Swaps in a nanobody against a stress-response A/B barrel protein

The target is a stress-response A/B barrel domain-containing protein from Chara braunii.

Target sequence: MLRHVALLEMKDGTPDSAVAGILTELESLKRTLPAEVKLVNYTFGQDAGLVPSGNAHVAVVADFEDEDGYRAYQSNAEHQAIIKNFIIPHLRKLTTSQFIIKA

Starting nanobody, numbered sequentially along the chain: EVQLVESGGGLVQAGGSLRLSCAASGFTVSDYGSYWYRQAPGKEREWVAAIKLTGSLKYADSVKGRFTISRDNSKNTVYLQMNSLKPEDTAVYYCNVFSVGLGGREDDYWGQGTQVTVSS

In silico complex, binder last:
Amino acid sequence: MLRHVALLEMKDGTPDSAVAGILTELESLKRTLPAEVKLVNYTFGQDAGLVPSGNAHVAVVADFEDEDGYRAYQSNAEHQAIIKNFIIPHLRKLTTSQFIIKA
Amino acid sequence: EVQLVESGGGLVQAGGSLRLSCAASGFTVSDYGSYWYRQAPGKEREWVAAIKLTGSLKYADSVKGRFTISRDNSKNTVYLQMNSLKPEDTAVYYCNVFSVGLGGREDDYWGQGTQVTVSS
């Protein structure tokens, strides 16, 4: 099983409504992704505020059956539209990692 | 205070059509992503159609070309036009809306469902 992690740091002055829009669109994506993405788990949220500073503002964790599922996710047009229209305009830094986990 | 009420279900012959309505009260439906789901006996609930927050329309492969989701903002109502109905479309159909508001509050509202039965 392949786990993808994305951490989004938003630009200073990003309104709360922009973060809410990202989360709304990620839920919409979770509900409508086609079977070829082979999605096993899809979890995301805004930072819980448990530390004073230094955390990313939004975290996304996506699990796929295999690398083909991950590639289908990366090329998915709805996913790309969310990145372009909701994320990039407010994004300061994106950090990602993909690693193999035992299923 | 917040309510979604589905209507328009019933018994129909294969090849027939139905239009489902989902009337919203207590909130403005266009502020939300709108969804239709269905659940057949002994099956898990499955997504059917969506109007995304952007206004974009999306359909499950099993209904694409036969079903149309729409919204009338003046009536605060979401519709599902179902054409060329098949026995496998028999299910309880649920209306759902979802949005994340300020402060991260999730609004996830569901109707009680309406039965659609397609006879062969």

All structures and changes in binding described here come from computation, and none was measured.

Trial 1. What do K52L in CDR2 and F98L in CDR3 do to the starting design?

Prediction: Computed affinity is far lower, and the nanobody has no reliable placement on the target. Its Lys52 had hydrogen-bonded to target Ser28 and Thr32 and formed a salt bridge with Glu78, while its Phe98 lay against target Thr24, Glu27 and Arg31. Leucine offers neither a charge nor a flat ring, so either swap could be responsible.

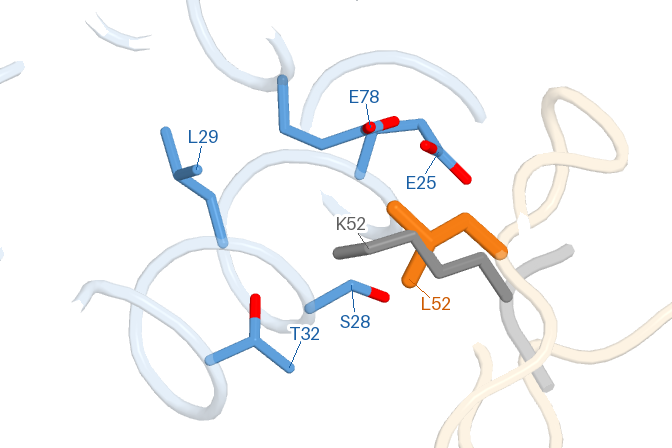
K52L near target Ser28, Thr32 and Glu78, with the old side chain gray, the new one orange and target residues blue. Dashes in these pictures mark polar contacts in a single prediction; some don't hold up in repeat predictions, and the text doesn't count them.

Trial 2. How does the starting design respond to K58A in CDR2 and N96Y in CDR3?

Prediction: The result is a large predicted loss, with no dependable pose. Lys58 had rested against target Glu78, and Asn96 had hydrogen-bonded to target Arg31. Alanine is probably too short to reach, and tyrosine may be too bulky to replace the small amide.

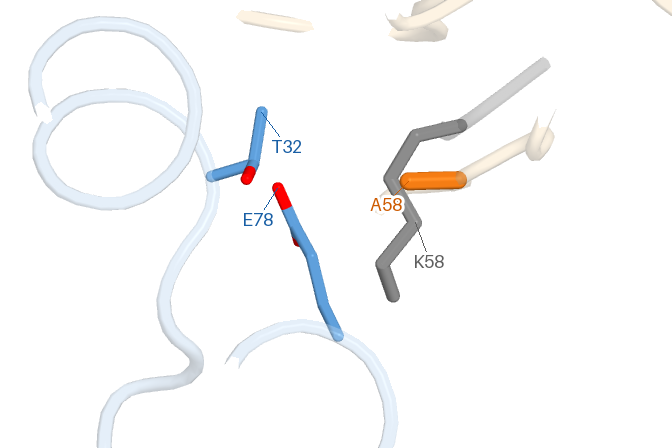
K58A with target Thr32 and Glu78.

Trial 3. What follows from Y35I in CDR1 together with N96G?

Prediction: This variant is predicted to bind much more weakly, and its position is uncertain. Tyr35 had hydrogen-bonded to target Ser28 and packed against Ser28 and Arg31. Isoleucine has no hydroxyl and glycine no side chain, so the pair plausibly gives up two neighboring hydrogen bonds.

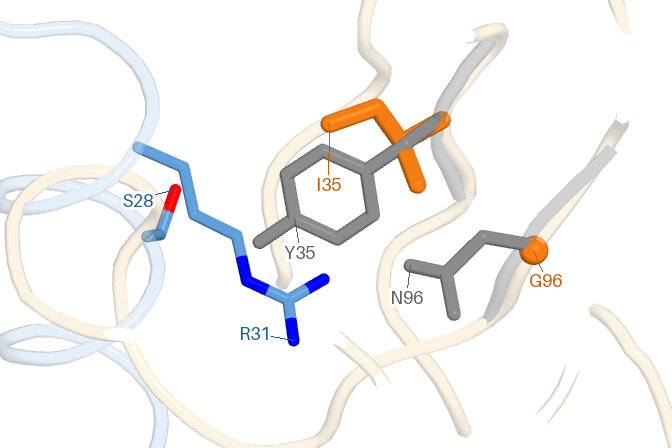
Y35I and N96G laid onto the earlier pose, with target Ser28 and Arg31.

Trial 4. What about L53G in CDR2 with S99T in CDR3?

Prediction: The pair is computed to be strongly unfavorable, leaving no clear binding arrangement. Leu53 had packed against target Thr24, which Ser99 only grazed. Removing the leucine and loosening its loop seems the likelier cause, though the swaps are not tested separately.

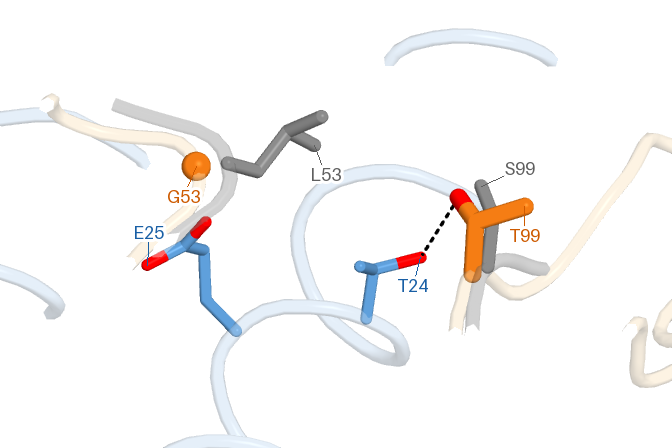
L53G and S99T with target Thr24 and Glu25.

Trial 5. How do Y35N and the CDR2 swap A50Y fare?

Prediction: Predicted affinity falls sharply, and no trustworthy complex emerges. Asparagine is polar but lacks the reach and ring that Tyr35 presented to target Ser28 and Arg31. Ala50 had just brushed target Thr32, and a tyrosine there may cause crowding.

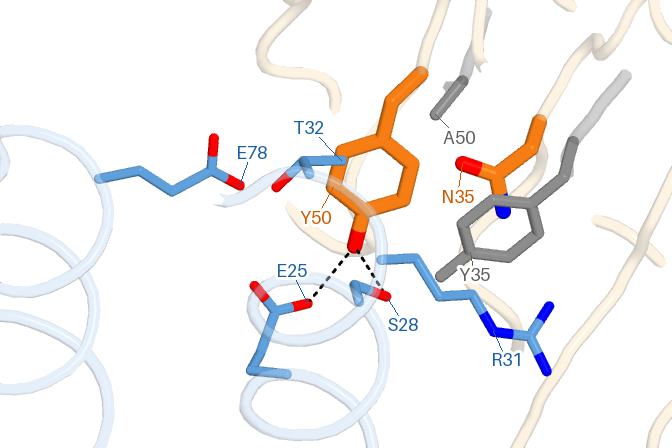
A50Y and Y35N with target Ser28, Arg31 and Thr32.

Trial 6. What happens when K52L is paired with S56T, also in CDR2?

Prediction: Modelled binding is far weaker, with the pose unresolved. Ser56 had no lasting contact with the target, and threonine is a modest change. Suspicion therefore falls on K52L, shared with trial 1, which removes the charged group that engaged target Ser28, Thr32 and Glu78.

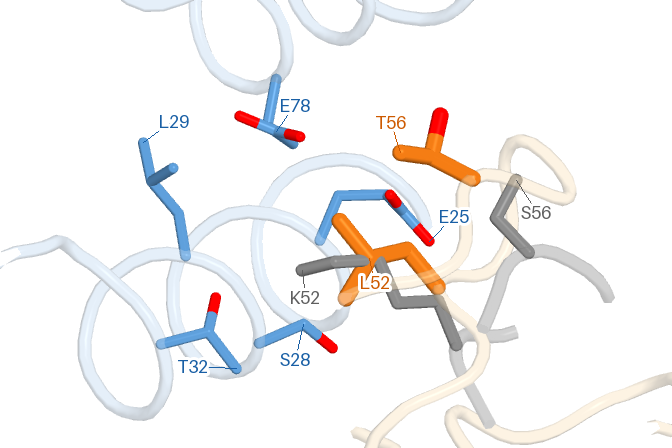
K52L and S56T with target Ser28, Thr32 and Glu78.

Trial 7. What is the effect of Y35H with N96S?

Prediction: A large loss is predicted, and the nanobody cannot be placed with confidence. Both new side chains can hydrogen-bond, but both are shorter than those they replace. The contacts with target Ser28 and Arg31 may depend on exact reach as well as polarity.

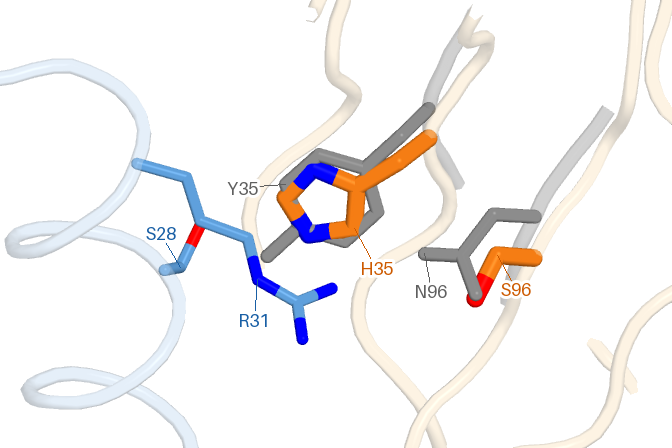
Y35H and N96S with target Ser28 and Arg31.

Trial 8. Where do K58R and F98Y lead?

Prediction: The nanobody is predicted to bind more tightly, making this the best design so far. Arg58 forms a salt bridge with target Glu78, where lysine only packed, and Tyr98 keeps the ring against target Thr24, Glu27 and Arg31. Binder Lys52 also gains a salt bridge to target Glu25. Better charge pairing is a plausible explanation, although neither swap can take the credit alone.

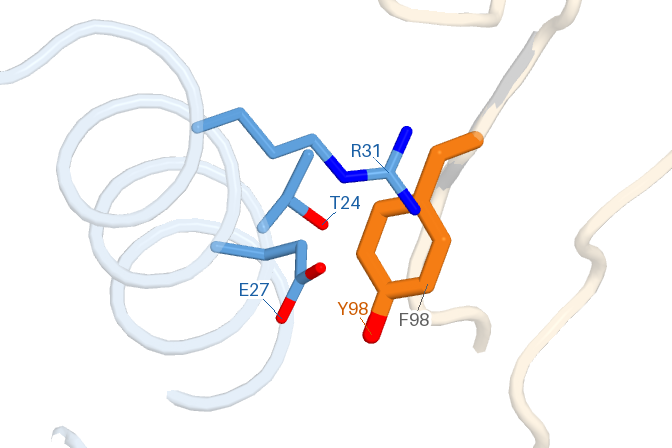
F98Y with target Thr24, Glu27 and Arg31.

Trial 9. What do L53I and the CDR3 swap V100L do to the best design so far?

Prediction: They are computed to be very unfavorable, and the pose becomes unreliable. Leu53 had met target Thr24, while Val100 had packed against target Ala20 and Leu23 and made a backbone hydrogen bond to Thr24. Both positions stay hydrophobic, so altered branching or extra length may spoil a close fit.

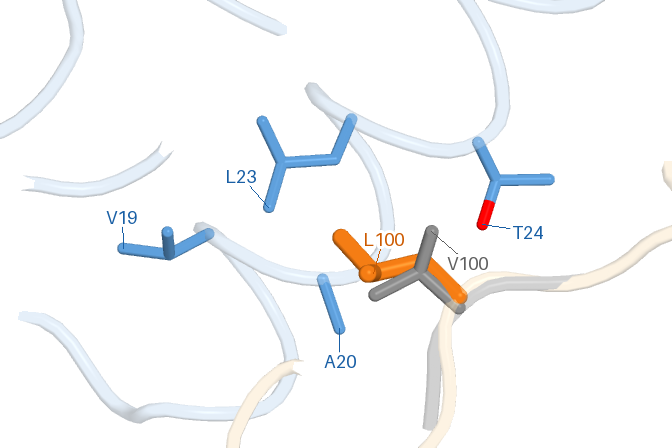
V100L laid onto the earlier pose, with target Ala20, Leu23 and Thr24.

Trial 10. How does the design fare with G101R and D108N, both in CDR3?

Prediction: Predicted affinity is higher, and both swaps are carried forward. Arg101 only skims target Ala20, as glycine did. Asn108 hydrogen-bonds to target Arg31 in place of the aspartate's salt bridge, and binder Lys52 loses its bridge to target Glu25. These contacts do not explain the gain.

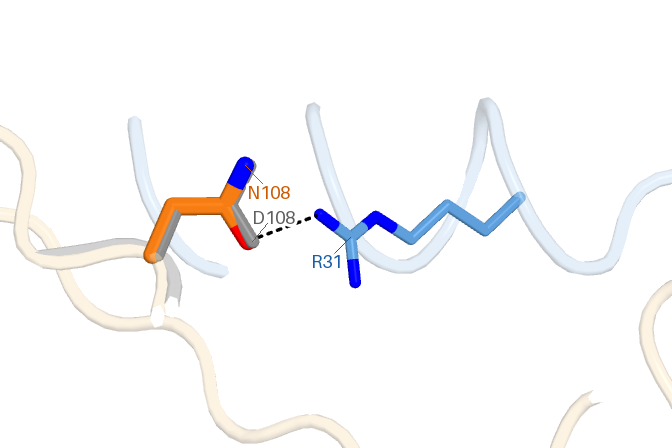
D108N with target Arg31.

Trial 11. What comes of Y98I with N108V?

Prediction: Binding is expected to be much weaker, and no convincing pose remains. Isoleucine removes the ring that spanned target Thr24, Glu27 and Arg31, and valine cannot make Asn108's hydrogen bond to that arginine. The resemblance to trial 1 suggests that binder position 98 needs an aromatic face.

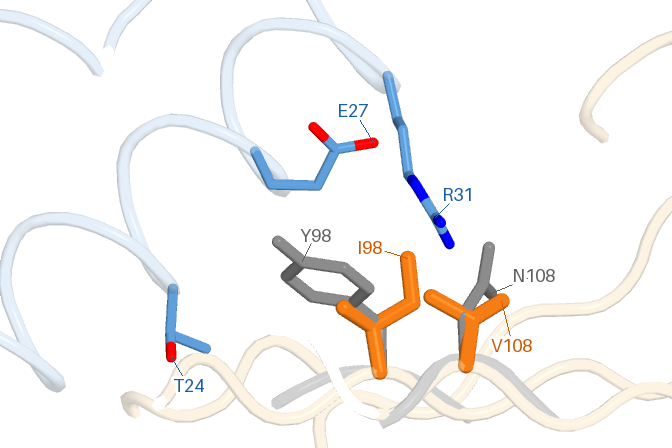
Y98I and N108V laid onto the earlier pose, with target Thr24, Glu27 and Arg31.

Trial 12. How do T54S in CDR2 and V100S affect binding?

Prediction: Together they give a predicted gain and form the best design so far. Ser54 still packs against target Phe86 and adds a backbone hydrogen bond to Glu25. Ser100 lets go of target Ala20 but keeps the Leu23 contact and the backbone bond to Thr24.

Binder Lys52 regains its salt bridge to target Glu25 and packs against Glu25 and Ser28, losing its hydrogen bond to the latter. Binder Leu102 parts from target Ser17. The smaller side chains may let the loops settle more comfortably against the target's helix.

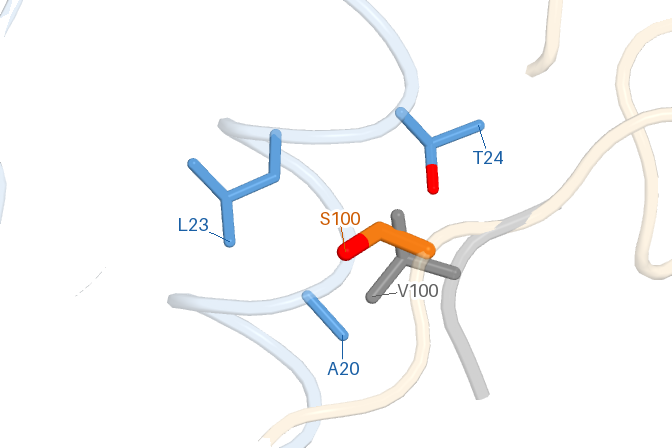
V100S with target Ala20, Leu23 and Thr24.

Trial 13. What changes with S99W and N108T?

Prediction: Computed affinity is about the same, so neither swap is kept. Trp99 covers target Ala20, Gly21 and Thr24, far more than serine touched, and binder Ser100 now packs against that threonine too. Thr108, however, loses the hydrogen bond to target Arg31. The effects may cancel, or both may be small.

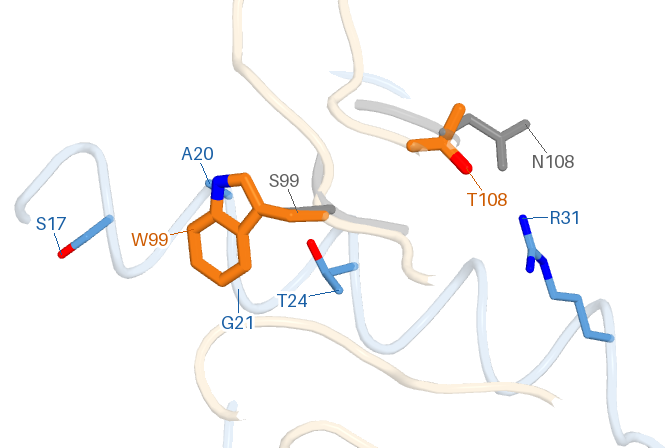
S99W and N108T with target Ala20, Gly21, Thr24 and Arg31.

Trial 14. What results from Y98R with S100R?

Prediction: There is a steep predicted loss, with no settled placement. Arg98 trades the ring for a positive charge near target Arg31, which may repel it. Arg100 brings a long, charged side chain to the spot where a small serine sat against target Leu23.

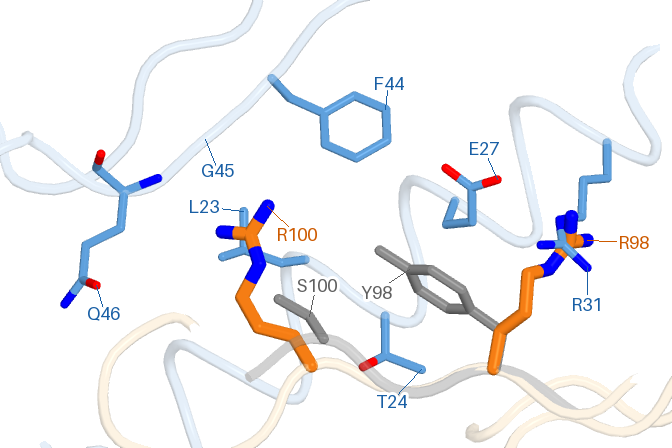
S100R and Y98R laid onto the earlier pose, with target Leu23, Thr24, Glu27 and Arg31.

Trial 15. And what of Y98L with S100G?

Prediction: Predicted affinity is again far lower, and the pose is in doubt. Leucine probably cannot match the ring's coverage of target Thr24, Glu27 and Arg31. Glycine removes the side chain beside target Leu23 and may loosen the backbone that bonded to Thr24.

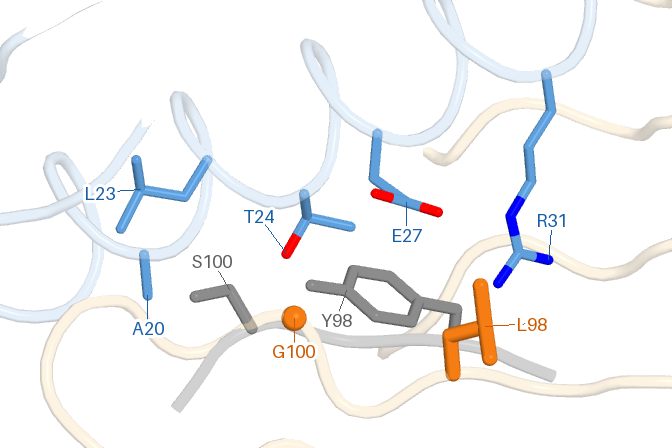
Y98L and S100G laid onto the earlier pose, with target Leu23, Thr24, Glu27 and Arg31.

Trial 16. What do K52T and S54F do in CDR2?

Prediction: This design is predicted to bind far more weakly and has no credible pose. Threonine cannot supply Lys52's salt bridges to target Glu25 and Glu78. Phenylalanine might in principle pair with target Phe86, but it could be too large where Ser54's backbone lay close to Glu25.

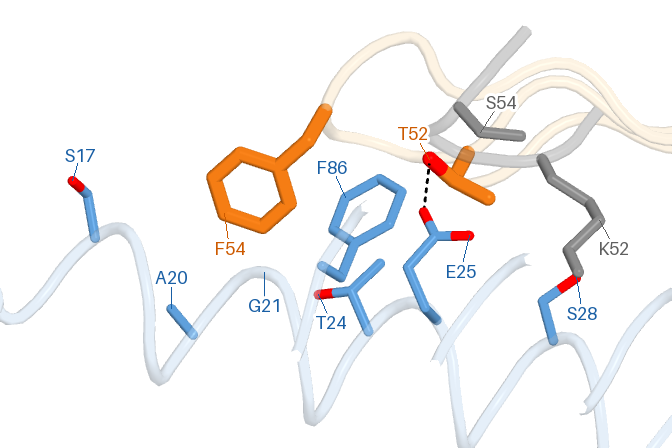
K52T and S54F with target Glu25, Ser28 and Phe86.

Trial 17. How does G33S in CDR1 fare alongside S99L?

Prediction: The pair is computed to be favorable and joins the best design so far. Leu99 packs against target Thr24, which serine hardly reached. Ser33 lightly touches target Thr24 and Ser28, where glycine brushed only Thr24, and binder Lys52 stops packing against target Glu78. The leucine's packing may help, but tryptophan also packed here without a net gain, so a steadier CDR1 could matter too.

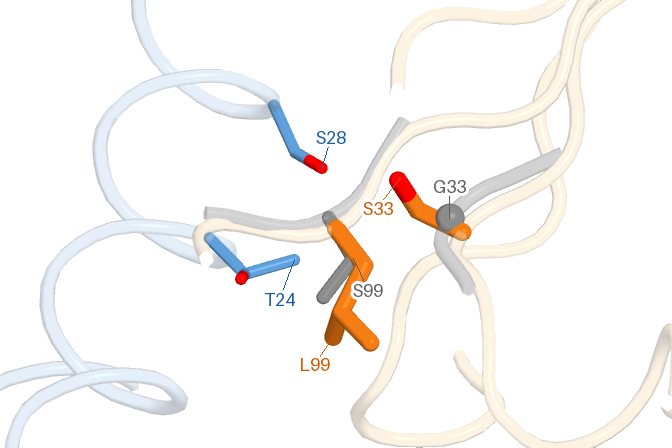
S99L and G33S with target Thr24 and Ser28.

Trial 18. What follows from S100N and G103F in CDR3?

Prediction: Predicted binding is essentially unchanged, and the swaps are set aside. Asn100 keeps serine's contacts with target Leu23 and Thr24. Phe103 retains glycine's backbone hydrogen bond to target Gln46 and also packs against it, while binder Asn108 recovers its bond to target Arg31. The extra contacts bring no evident benefit.

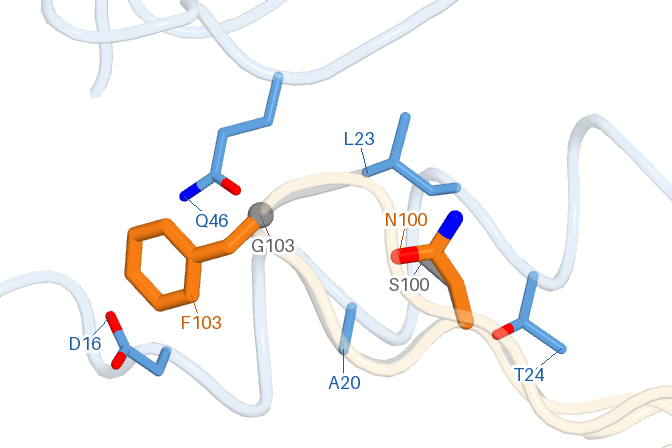
S100N and G103F with target Leu23, Thr24 and Gln46.

Trial 19. What is the outcome of Y35E with N96E?

Prediction: The computed loss is large, and no reliable complex forms. Glutamates might seem to suit target Arg31, but they replace Tyr35's ring and hydroxyl at target Ser28 and Asn96's neutral hydrogen bond to the arginine. Two negative charges close to each other and to target Glu27 may also be costly to bury.

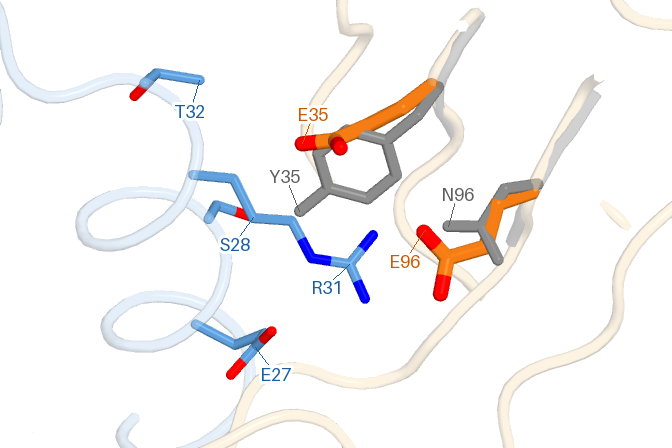
Y35E and N96E laid onto the earlier pose, with target Glu27, Ser28 and Arg31.

The overall best design comes from trial 17 and carries G33S, T54S, K58R, F98Y, S99L, V100S, G101R and D108N. Its predicted affinity is far higher than that of the starting design, and its interface is modelled with confidence.

Its sequence is: EVQLVESGGGLVQAGGSLRLSCAASGFTVSDYSSYWYRQAPGKEREWVAAIKLSGSLRYADSVKGRFTISRDNSKNTVYLQMNSLKPEDTAVYYCNVYLSRLGGREDNYWGQGTQVTVSS

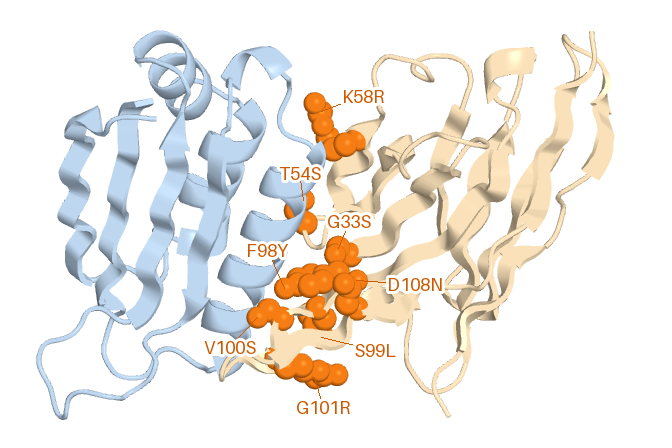
The final complex, with the target pale blue, the binder pale orange and side chains that differ from the start as orange spheres.

What does this target want from a binder? The predictions favor close coverage of its helical face from Ala20 to Thr32. On the binder, that means an aromatic ring at 98 across target Thr24, Glu27 and Arg31, with Tyr35 and Asn96 hydrogen-bonding to target Ser28 and Arg31 respectively. Binder Leu53 and Leu99 pack against target Thr24, and framework Trp47 against target Thr32.

The target's acidic Glu25 and Glu78 appear to suit positive side chains, with binder Lys52 bridging to both and Arg58 to Glu78. Compact residues are favored at binder positions 54 and 100, whose backbones bond to target Glu25 and Thr24. At the edge, binder Leu102 lies against target Asp16, Val19, Ala20 and Gln46, and the backbone of Gly103 bonds to that glutamine.

The predictions argue against losing the charge at binder position 52 or the ring at 98, replacing Tyr35, Leu53 or Asn96, and putting long or bulky side chains at 54 or 100. Because every trial paired two swaps, these preferences are inferences from recurring patterns and modelled contacts.